The target is a DsbA family protein from Streptomyces nitrosporeus.

Target sequence: MSDSTSAAPVVLDAWFDLECPDCHQALTDVHALRARYGDRLEIRLRHFPLEKHKHAYAAAQAAEEAVAQGLGWPYAEAVLARTAGLARGGEPVLLEVARRLGLDAEEFDTALIDGRHLLIVDADQAEGKAIGVTGTPTYVIGDQRLDGGKSQEGLRARIEEIADRLLADRD

Starting minibinder sequence: MSEHKLERAIENIFEVYAEAYPEEELEEVFRYLEEELLRNPFMRRMLREIYPDMSDEEIERRFREIYRLEMGNFLENLRRRR

Predicted starting complex, target first:
């Protein structure tokens, strides 16, 4: 027996705007999917800052600094809990979240000033536009794009249906 | 290094998550977070600093023991604030 003992996970791309209240609402589905699939589903944060959200672009860059410091999803989730505060307060909110998580907030401030993560965020946004993302949250799994920007009703169930099919096909 | 550093780091992360999720979801969220943190490079660097002479298996067992105690304490404290 020479084969691998595990298959690669099914990938779910979650196209989020970190200033978007609907993406905060979506965290319940993200958690439920993690609980159901564990390591068989990889949920990736993909950046799609909407132009109407004044601080979303900075929040996406801050989330990439959190990835570099090792706490990407916890940081993104904490920022999503504060979308109203981010809208009012801007970048100081991003630094406060970093401090609360024990991350290097001075490096966050530096990263936002020097733009070290701009290309990653720009690449995500360009890819999202190219595949038809127009609002957030939007999920991509397999060859399916699932739009949650108007309503998230039934969206988790549809993701589960696709994930189950993809996992069954890989066995 | 001190296990107090680990306990404080876990508690800080729990506080952040308690703001992101409804209280009734937190126990399940924290169970999955346990697995994510064991794979997290930030947490693994801290664990290596705290336990420089332990094997990976021993570190994992100790982390899970501390994590689960902190989770129980945190959730009990939340219930008392109601």
């Amino acid at each position: 027996m020479s084969d691998s003992t595990s298959a690669a996970p099914v990938v779910l791309d979650a196209w989020f705007d970190l200033e978007c209240p609907d993406c905060h609402q979506a965290l319940t589905d993200v958690h439920a999917l993690r609980a159901r699939y564990g390591d068989r589903l990889e949920i990736r944060l993909r950046h799609f800052p909407l132009e109407k959200h004044k601080h979303a672009y900075a929040a996406a860059q801050a989330a990439e600094e959190a990835v570099a410091q090792g706490l990407g999803w916890p940081y993104a989730e904490a920022v999503l809990a504060r979308t109203a505060g981010l809208a009012r307060g801007g970048e100081p909110v991003l630094l406060e979240v970093a401090r609360r998580l024990g991350l290097d907030a001075e490096e966050f401030d530096t990263a936002l000033i020097d733009g070290r993560h701009l290309l990653i965020v720009d690449a995500d946004q360009a890819e999202g536009k190219a595949i038809g993302v127009t609002g957030t949250p939007t999920y991509v799994i397999g060859d399916q794009r699932l739009d949650g920007g108007k309503s998230q009703e039934g969206l988790r169930a549809r993701i589960e249906e696709i994930a189950d099919r993809l996992l069954a096909d890989r066995d | 290094m001190s296990e107090h550093k680990l306990e404080r780091a876990i508690e800080n992360i729990f506080e952040v998550y308690a703001e992101a999720y409804p209280e009734e979801e937190l126990e399940e969220v924290f169970r999955y977070l346990e697995e994510e943190l064991l794979r997290n490079p930030f947490m693994r660097r801290m664990l290596r600093e705290i336990y420089p002479d332990m094997s990976d298996e021993e570190i994992e067992r100790r982390f899970r023991e501390i994590y689960r105690l902190e989770m129980g304490n945190f959730l009990e404290n939340l219930r008392r604030r109601r």

All structures and outcomes described here are computed predictions, and no binding has been measured.

## Design 1: positions 39 and 42

With the binder replacements Arg39Gln and Phe42Arg, this design ranks worse than the starting sequence, which remains the incumbent. Originally, Arg39 forms a salt bridge with target Asp39, and Phe42 lies against target Gly70 and Leu71. The variant cannot be placed reliably, so either the lost charge or the lost ring may be responsible.

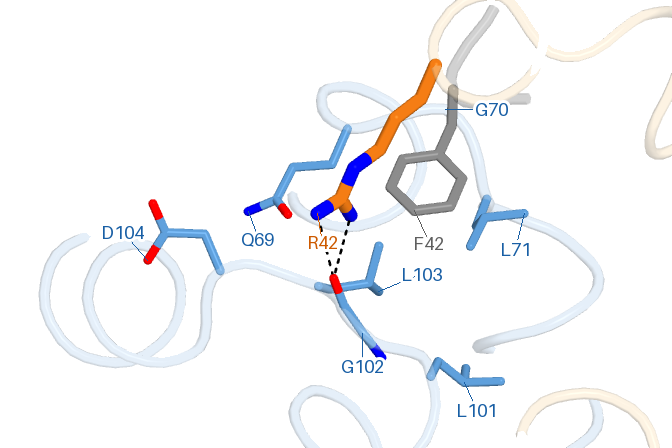
Phe42Arg near target Gly70 and Leu71, with the old side chain in gray, the new one in orange and target residues in blue. Each close-up shows one of several predicted models, with close polar atoms joined by dashes; only those that persist from model to model count as bonds in the text.

## Design 2: positions 16 and 42

Combining Val16Leu with Phe42Leu reduces predicted binding. The incumbent's Val16, in the first helix, rests against target Ala78 and Leu101. Both replacements remain nonpolar, yet no dependable complex emerges, suggesting that shape matters at one or both sites.

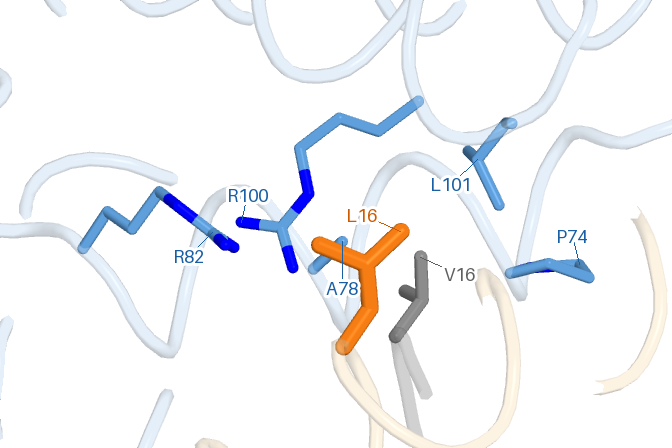
Val16Leu beside target Ala78, Arg100 and Leu101.

## Design 3: positions 32 and 42

The pair Tyr32Arg and Phe42Arg is computed to be unfavorable. Binder Tyr32 ordinarily lies across target Arg34 and Ala35 and hydrogen bonds to the latter's backbone. An arginine here might be repelled by target Arg34, although the variant's placement is too uncertain to show this.

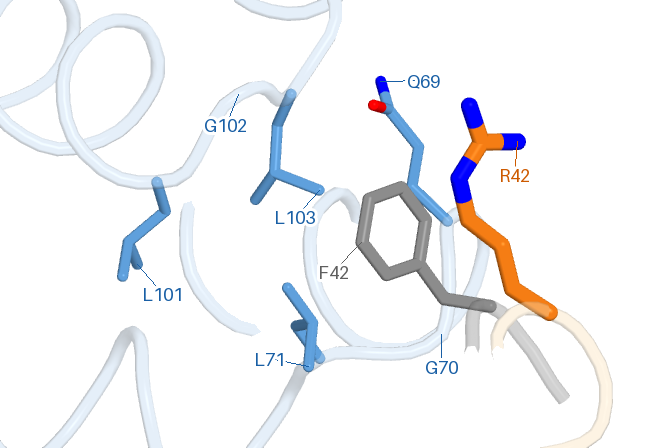
Phe42Arg, superimposed on the incumbent's pose, near target Gly70 and Leu71.

## Design 4: positions 16 and 40

A design carrying Val16Pro and Asn40Lys is expected to be a weaker binder, and its position on the target is unresolved. Proline probably disturbs the first helix where it meets target Ala78 and Leu101. Lysine may also forfeit the hydrogen bond from binder Asn40 to the backbone of target Gly70.

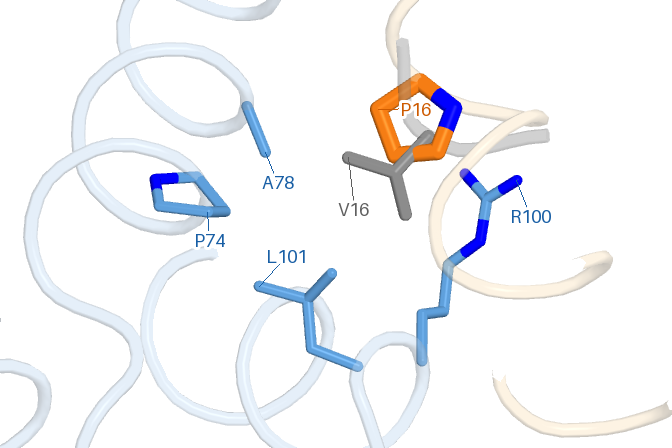
Val16Pro, overlaid on the incumbent's pose, beside target Ala78 and Leu101.

## Design 5: positions 25 and 28

Glu25Arg with Glu28Ala ranks worse. In the incumbent's second helix, Glu28 leans on target His31, while Glu25 grazes target Thr28 and His31. Making this acidic stretch more positive may be the cause, but there is no reliable complex to inspect.

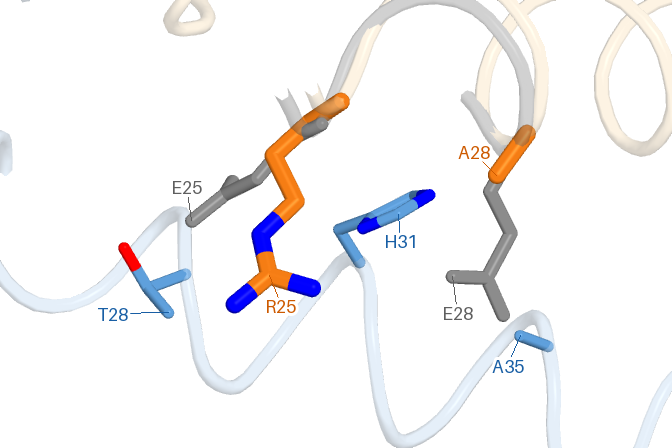
Glu25Arg and Glu28Ala near target Thr28, His31 and Ala35.

## Design 6: positions 15 and 28

Predicted binding is essentially unchanged by Glu15Asp and Glu28Asp, and the incumbent is retained. Both replacements shorten a side chain while keeping its charge. Position 15 stays at the fringe of target Arg100, and Asp28 largely withdraws from target His31. A new hydrogen bond from binder Glu25 to target Thr28 may compensate.

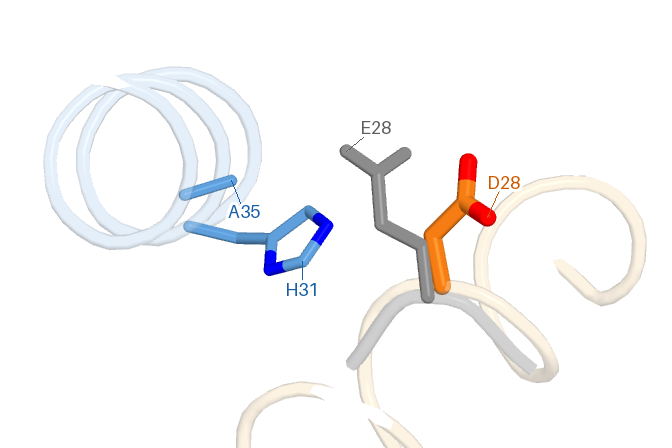
Glu28Asp beside target His31 and Ala35.

## Design 7: positions 12 and 16

The variant with Asn12Ile and Val16Ile is predicted to bind worse and has no well-defined docking geometry. Binder Asn12 only skims target Arg100, whereas Val16 fits against target Ala78 and Leu101. Together with design 2, this suggests limited room at position 16, though neither design alters it alone.

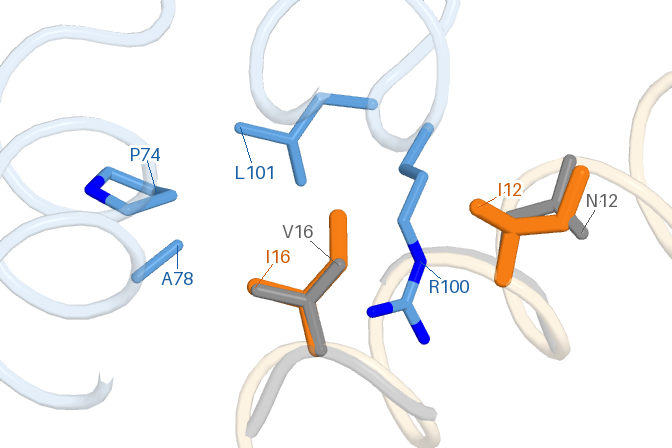
Asn12Ile and Val16Ile, placed on the incumbent's pose, near target Ala78, Arg100 and Leu101.

## Design 8: positions 42 and 43

Phe42Arg with Met43Gln improves predicted binding, and this design becomes the incumbent. Arg42 trades the ring's packing against target Gly70 and Leu71 for glancing contact with target Gln69 and Asp104. Position 43 has no persistent partner before or after.

Elsewhere, binder Ile13 meets target Leu101, and Glu15 takes over the salt bridge to target Arg100 from Glu19. Binder Val16 exchanges contact with target Ala78 for a backbone hydrogen bond to target Arg82, and Tyr32 stops packing against target Ala35. The local contacts do not explain the gain, and designs 1 and 3 suggest that the outcome depends on what accompanies Phe42Arg.

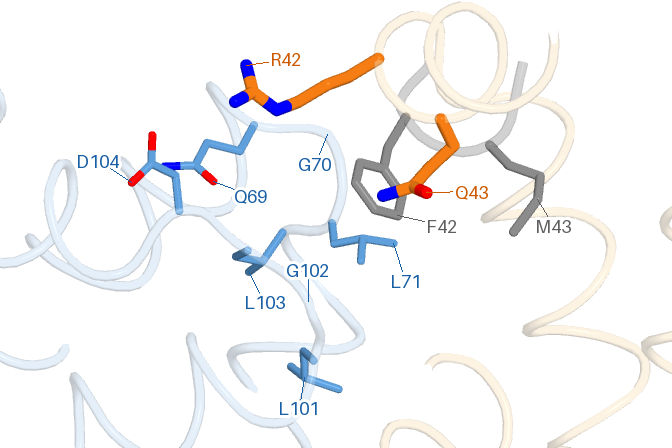
Phe42Arg and Met43Gln near target Gln69, Gly70, Leu71 and Asp104.

## Design 9: positions 17, 20 and 25

Adding Tyr17Leu, Ala20Val and Glu25Asp gives a design that ranks far better, and all three are carried forward. Leu17 keeps the tyrosine's contact with target Pro74 but gives up its packing and hydrogen bond with target Glu77. Val20 loses alanine's backbone hydrogen bond to target His24, stays against Glu77 and also reaches target Ala81. Asp25 rests on target His31, whereas glutamate bonded to target Thr28.

The binder shifts, bringing its Ile13 onto target Leu71 and its Arg42 into a hydrogen bond with the backbone of target Ala68. Binder Glu19 recovers target Arg100 from Glu15, while Val16 loses its bond to target Arg82 and Tyr21 leaves target Leu27. Medium-sized nonpolar side chains plausibly seat the first helix better, but no single replacement can be credited.

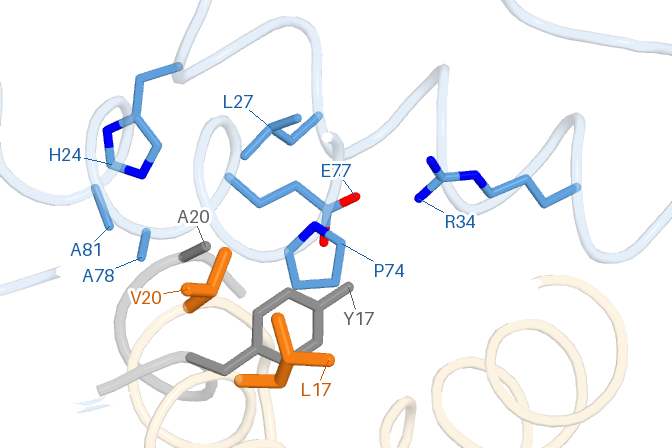
Tyr17Leu and Ala20Val beside target Pro74, Glu77 and Ala81.

## Design 10: positions 28 and 40

Glu28Lys and Asn40Asp together are computed to be strongly unfavorable. Both positions keep their marginal contacts, 28 with target His31 and Ala35, and 40 with target Gly70. Binder Val20 leaves target Ala81, while Arg39 gains a salt bridge to target Asp39 and Arg42 a hydrogen bond to the backbone of target Val67. These contacts do not account for so large a drop; the altered charges may contribute.

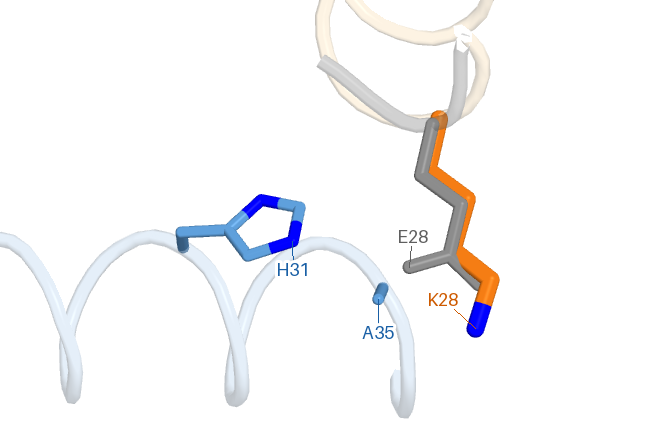
Glu28Lys near target His31 and Ala35.

## Design 11: positions 13, 20 and 32

With Ile13Met, Val20Asn and Tyr32Trp, predicted binding is greatly reduced, and no trustworthy complex results. All three original residues provide packing: Ile13 against target Leu71 and Leu101, Val20 against target Glu77 and Ala81, and Tyr32 against target Arg34. A polar amide may suit the methyl group of Ala81 poorly, but flexible methionine or bulky tryptophan could equally be at fault.

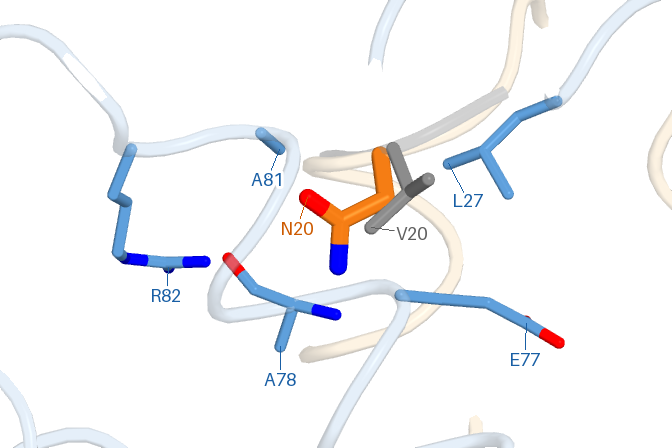
Val20Asn, superimposed on the incumbent's pose, near target Glu77 and Ala81.

## Design 12: positions 19, 25 and 39

The combination of Glu19Asp, Asp25Asn and Arg39Tyr ranks far worse. Glu19 bridges target Arg82 and Arg100, but in the shifted complex Asp19 holds only Arg100. Asn25 still meets target His31, and Tyr39 loses only a faint contact with target Asp39. The shorter reach of aspartate at 19 is therefore the likeliest explanation.

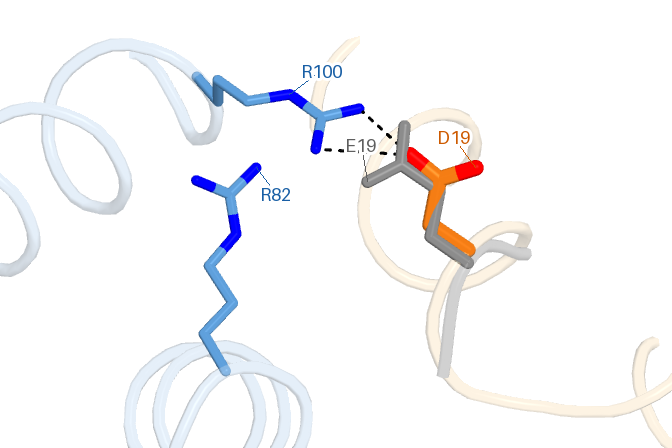
Glu19Asp with target Arg82 and Arg100.

## Design 13: positions 13 and 32

Ile13Thr with Tyr32Ile ranks about level with the incumbent and is not adopted. The smaller Thr13 keeps target Leu101 but loses Leu71, while Ile32 covers target Ala35 as well as Arg34. Binder Glu36 gains a salt bridge to Arg34, and Asn40 bonds to the backbone of target Gly70, perhaps offsetting the lost packing. Binder Val20 again leaves target Ala81, so that loss need not be costly.

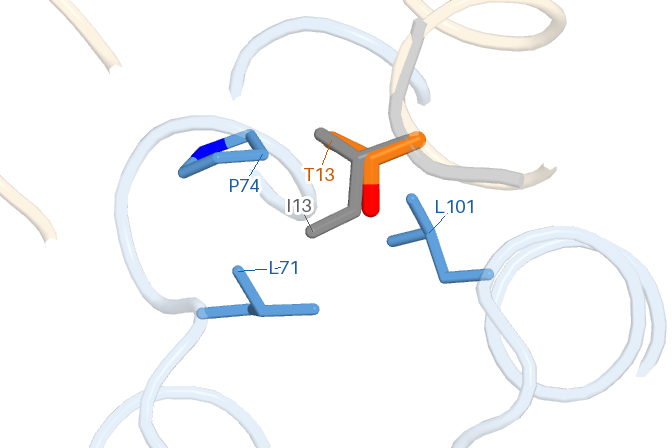
Ile13Thr near target Leu71, Pro74 and Leu101.

## Design 14: positions 7 and 46

The design with Glu7Asp and Met46Lys is expected to be a stronger binder and becomes the incumbent. Met46 has no lasting contact, but Lys46 donates a hydrogen bond to the backbone of target Gln69. Nearby, binder Arg42 moves its packing from Gln69 to target Ala68, and Asn40 bonds to the backbone of target Gly70. A target helix ends here, and the exposed carbonyls at such ends suit positively charged donors. Since position 7 stays out of the interface, lysine is the more probable source of the gain.

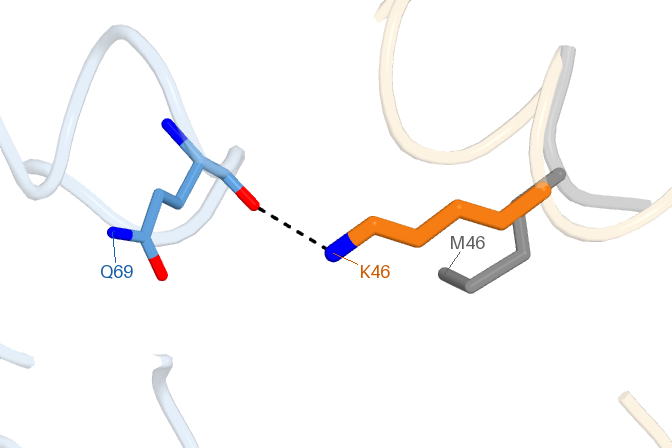
Met46Lys beside target Gln69.

## Design 15: positions 15 and 37

Introducing Glu15Asp and Leu37Met reduces predicted binding. Position 15 still just brushes target Arg100, Met37 loses leucine's slight contact with target Leu71, and binder Val20 parts from target Ala81. Design 6 tolerates Glu15Asp, which points tentatively to position 37, but these small changes offer no clear explanation.

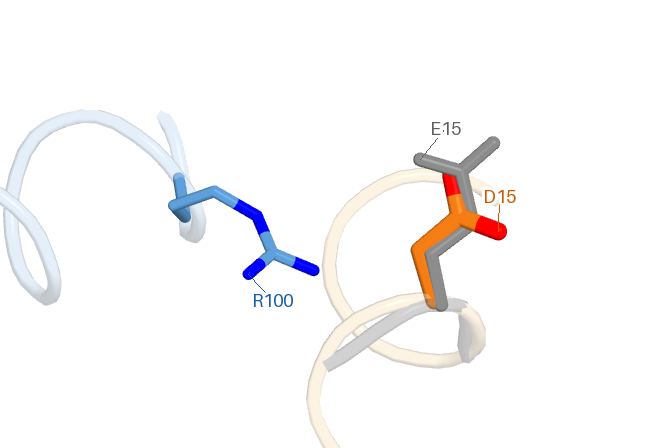
Glu15Asp near target Arg100.

## Design 16: positions 15 and 19

Glu15Asp paired with Glu19Arg is predicted to bind far worse. The variant cannot be docked with confidence. An acid that bridges target Arg82 and Arg100 becomes another positive side chain, presumably turning attraction into repulsion.

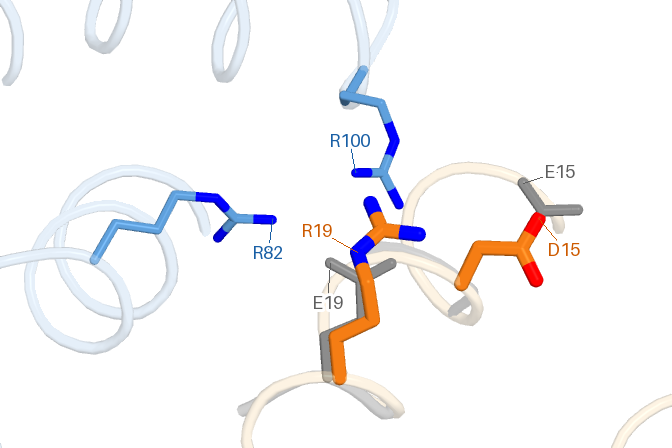
Glu15Asp and Glu19Arg, overlaid on the incumbent's pose, with target Arg82 and Arg100.

## Design 17: positions 12, 19 and 25

Together, Asn12Glu, Glu19Trp and Asp25His are computed to be highly unfavorable, leaving the binding geometry uncertain. Tryptophan cannot reproduce the salt bridges to target Arg82 and Arg100, a likely cause given the other variants at position 19. Disturbing binder Asn12 against target Leu101, or binder Asp25 against target His31, may add to the penalty.

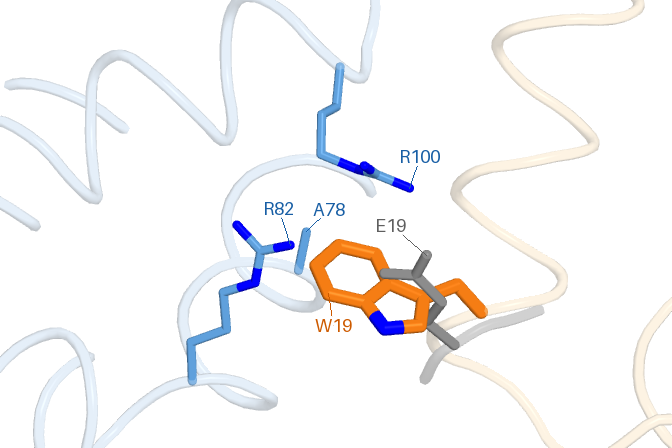
Glu19Trp near target Ala78, Arg82 and Arg100.

## The resulting interface

Design 14 is the best overall, carrying Glu7Asp, Tyr17Leu, Ala20Val, Glu25Asp, Phe42Arg, Met43Gln and Met46Lys. It ranks far better than the starting design, and its interface is predicted with confidence.

Final sequence: MSEHKLDRAIENIFEVLAEVYPEEDLEEVFRYLEEELLRNPRQRRKLREIYPDMSDEEIERRFREIYRLEMGNFLENLRRRR

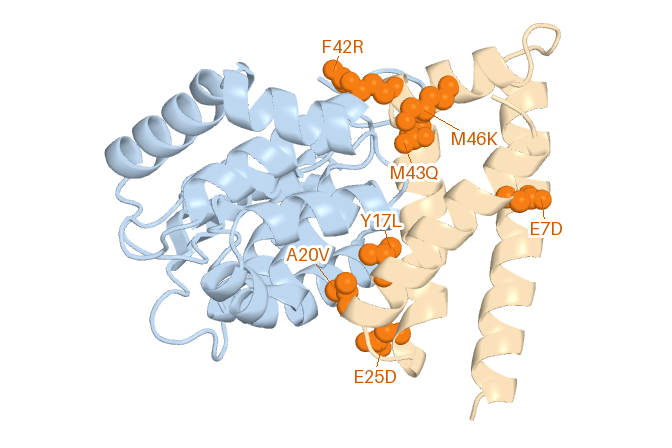
The final complex, with the target in pale blue, the binder in pale orange and side chains that differ from the start as orange spheres.

The predictions favor a first binder helix with aliphatic side chains of moderate size: Ile13 against target Leu71, Val16 against target Arg100 and Leu101, Leu17 against target Pro74, and Val20 against target Glu77 and Ala81. Flanking these, binder Asn12 meets target Leu101, and binder Tyr21 hydrogen bonds to target Glu77. The clearest preference is for glutamate at 19, an acid long enough to reach both target Arg82 and Arg100.

In the second helix, binder Asp25 and Val29 cover target His31, and position 32 supplies packing against target Arg34, through tyrosine or possibly isoleucine. The target backbone from Ala68 to Gly70 favors hydrogen bond donors, with binder Arg42 serving Ala68, Lys46 serving Gln69, and Asn40 and Gln43 serving Gly70.

The predictions argue against shortening, removing or reversing the acid at binder position 19, and against proline or larger side chains at 16. They also disfavor asparagine at 20, positive charge at 25, 28 or 32, and either charge at 40. Because every design combines replacements, these preferences remain inferences about individual positions.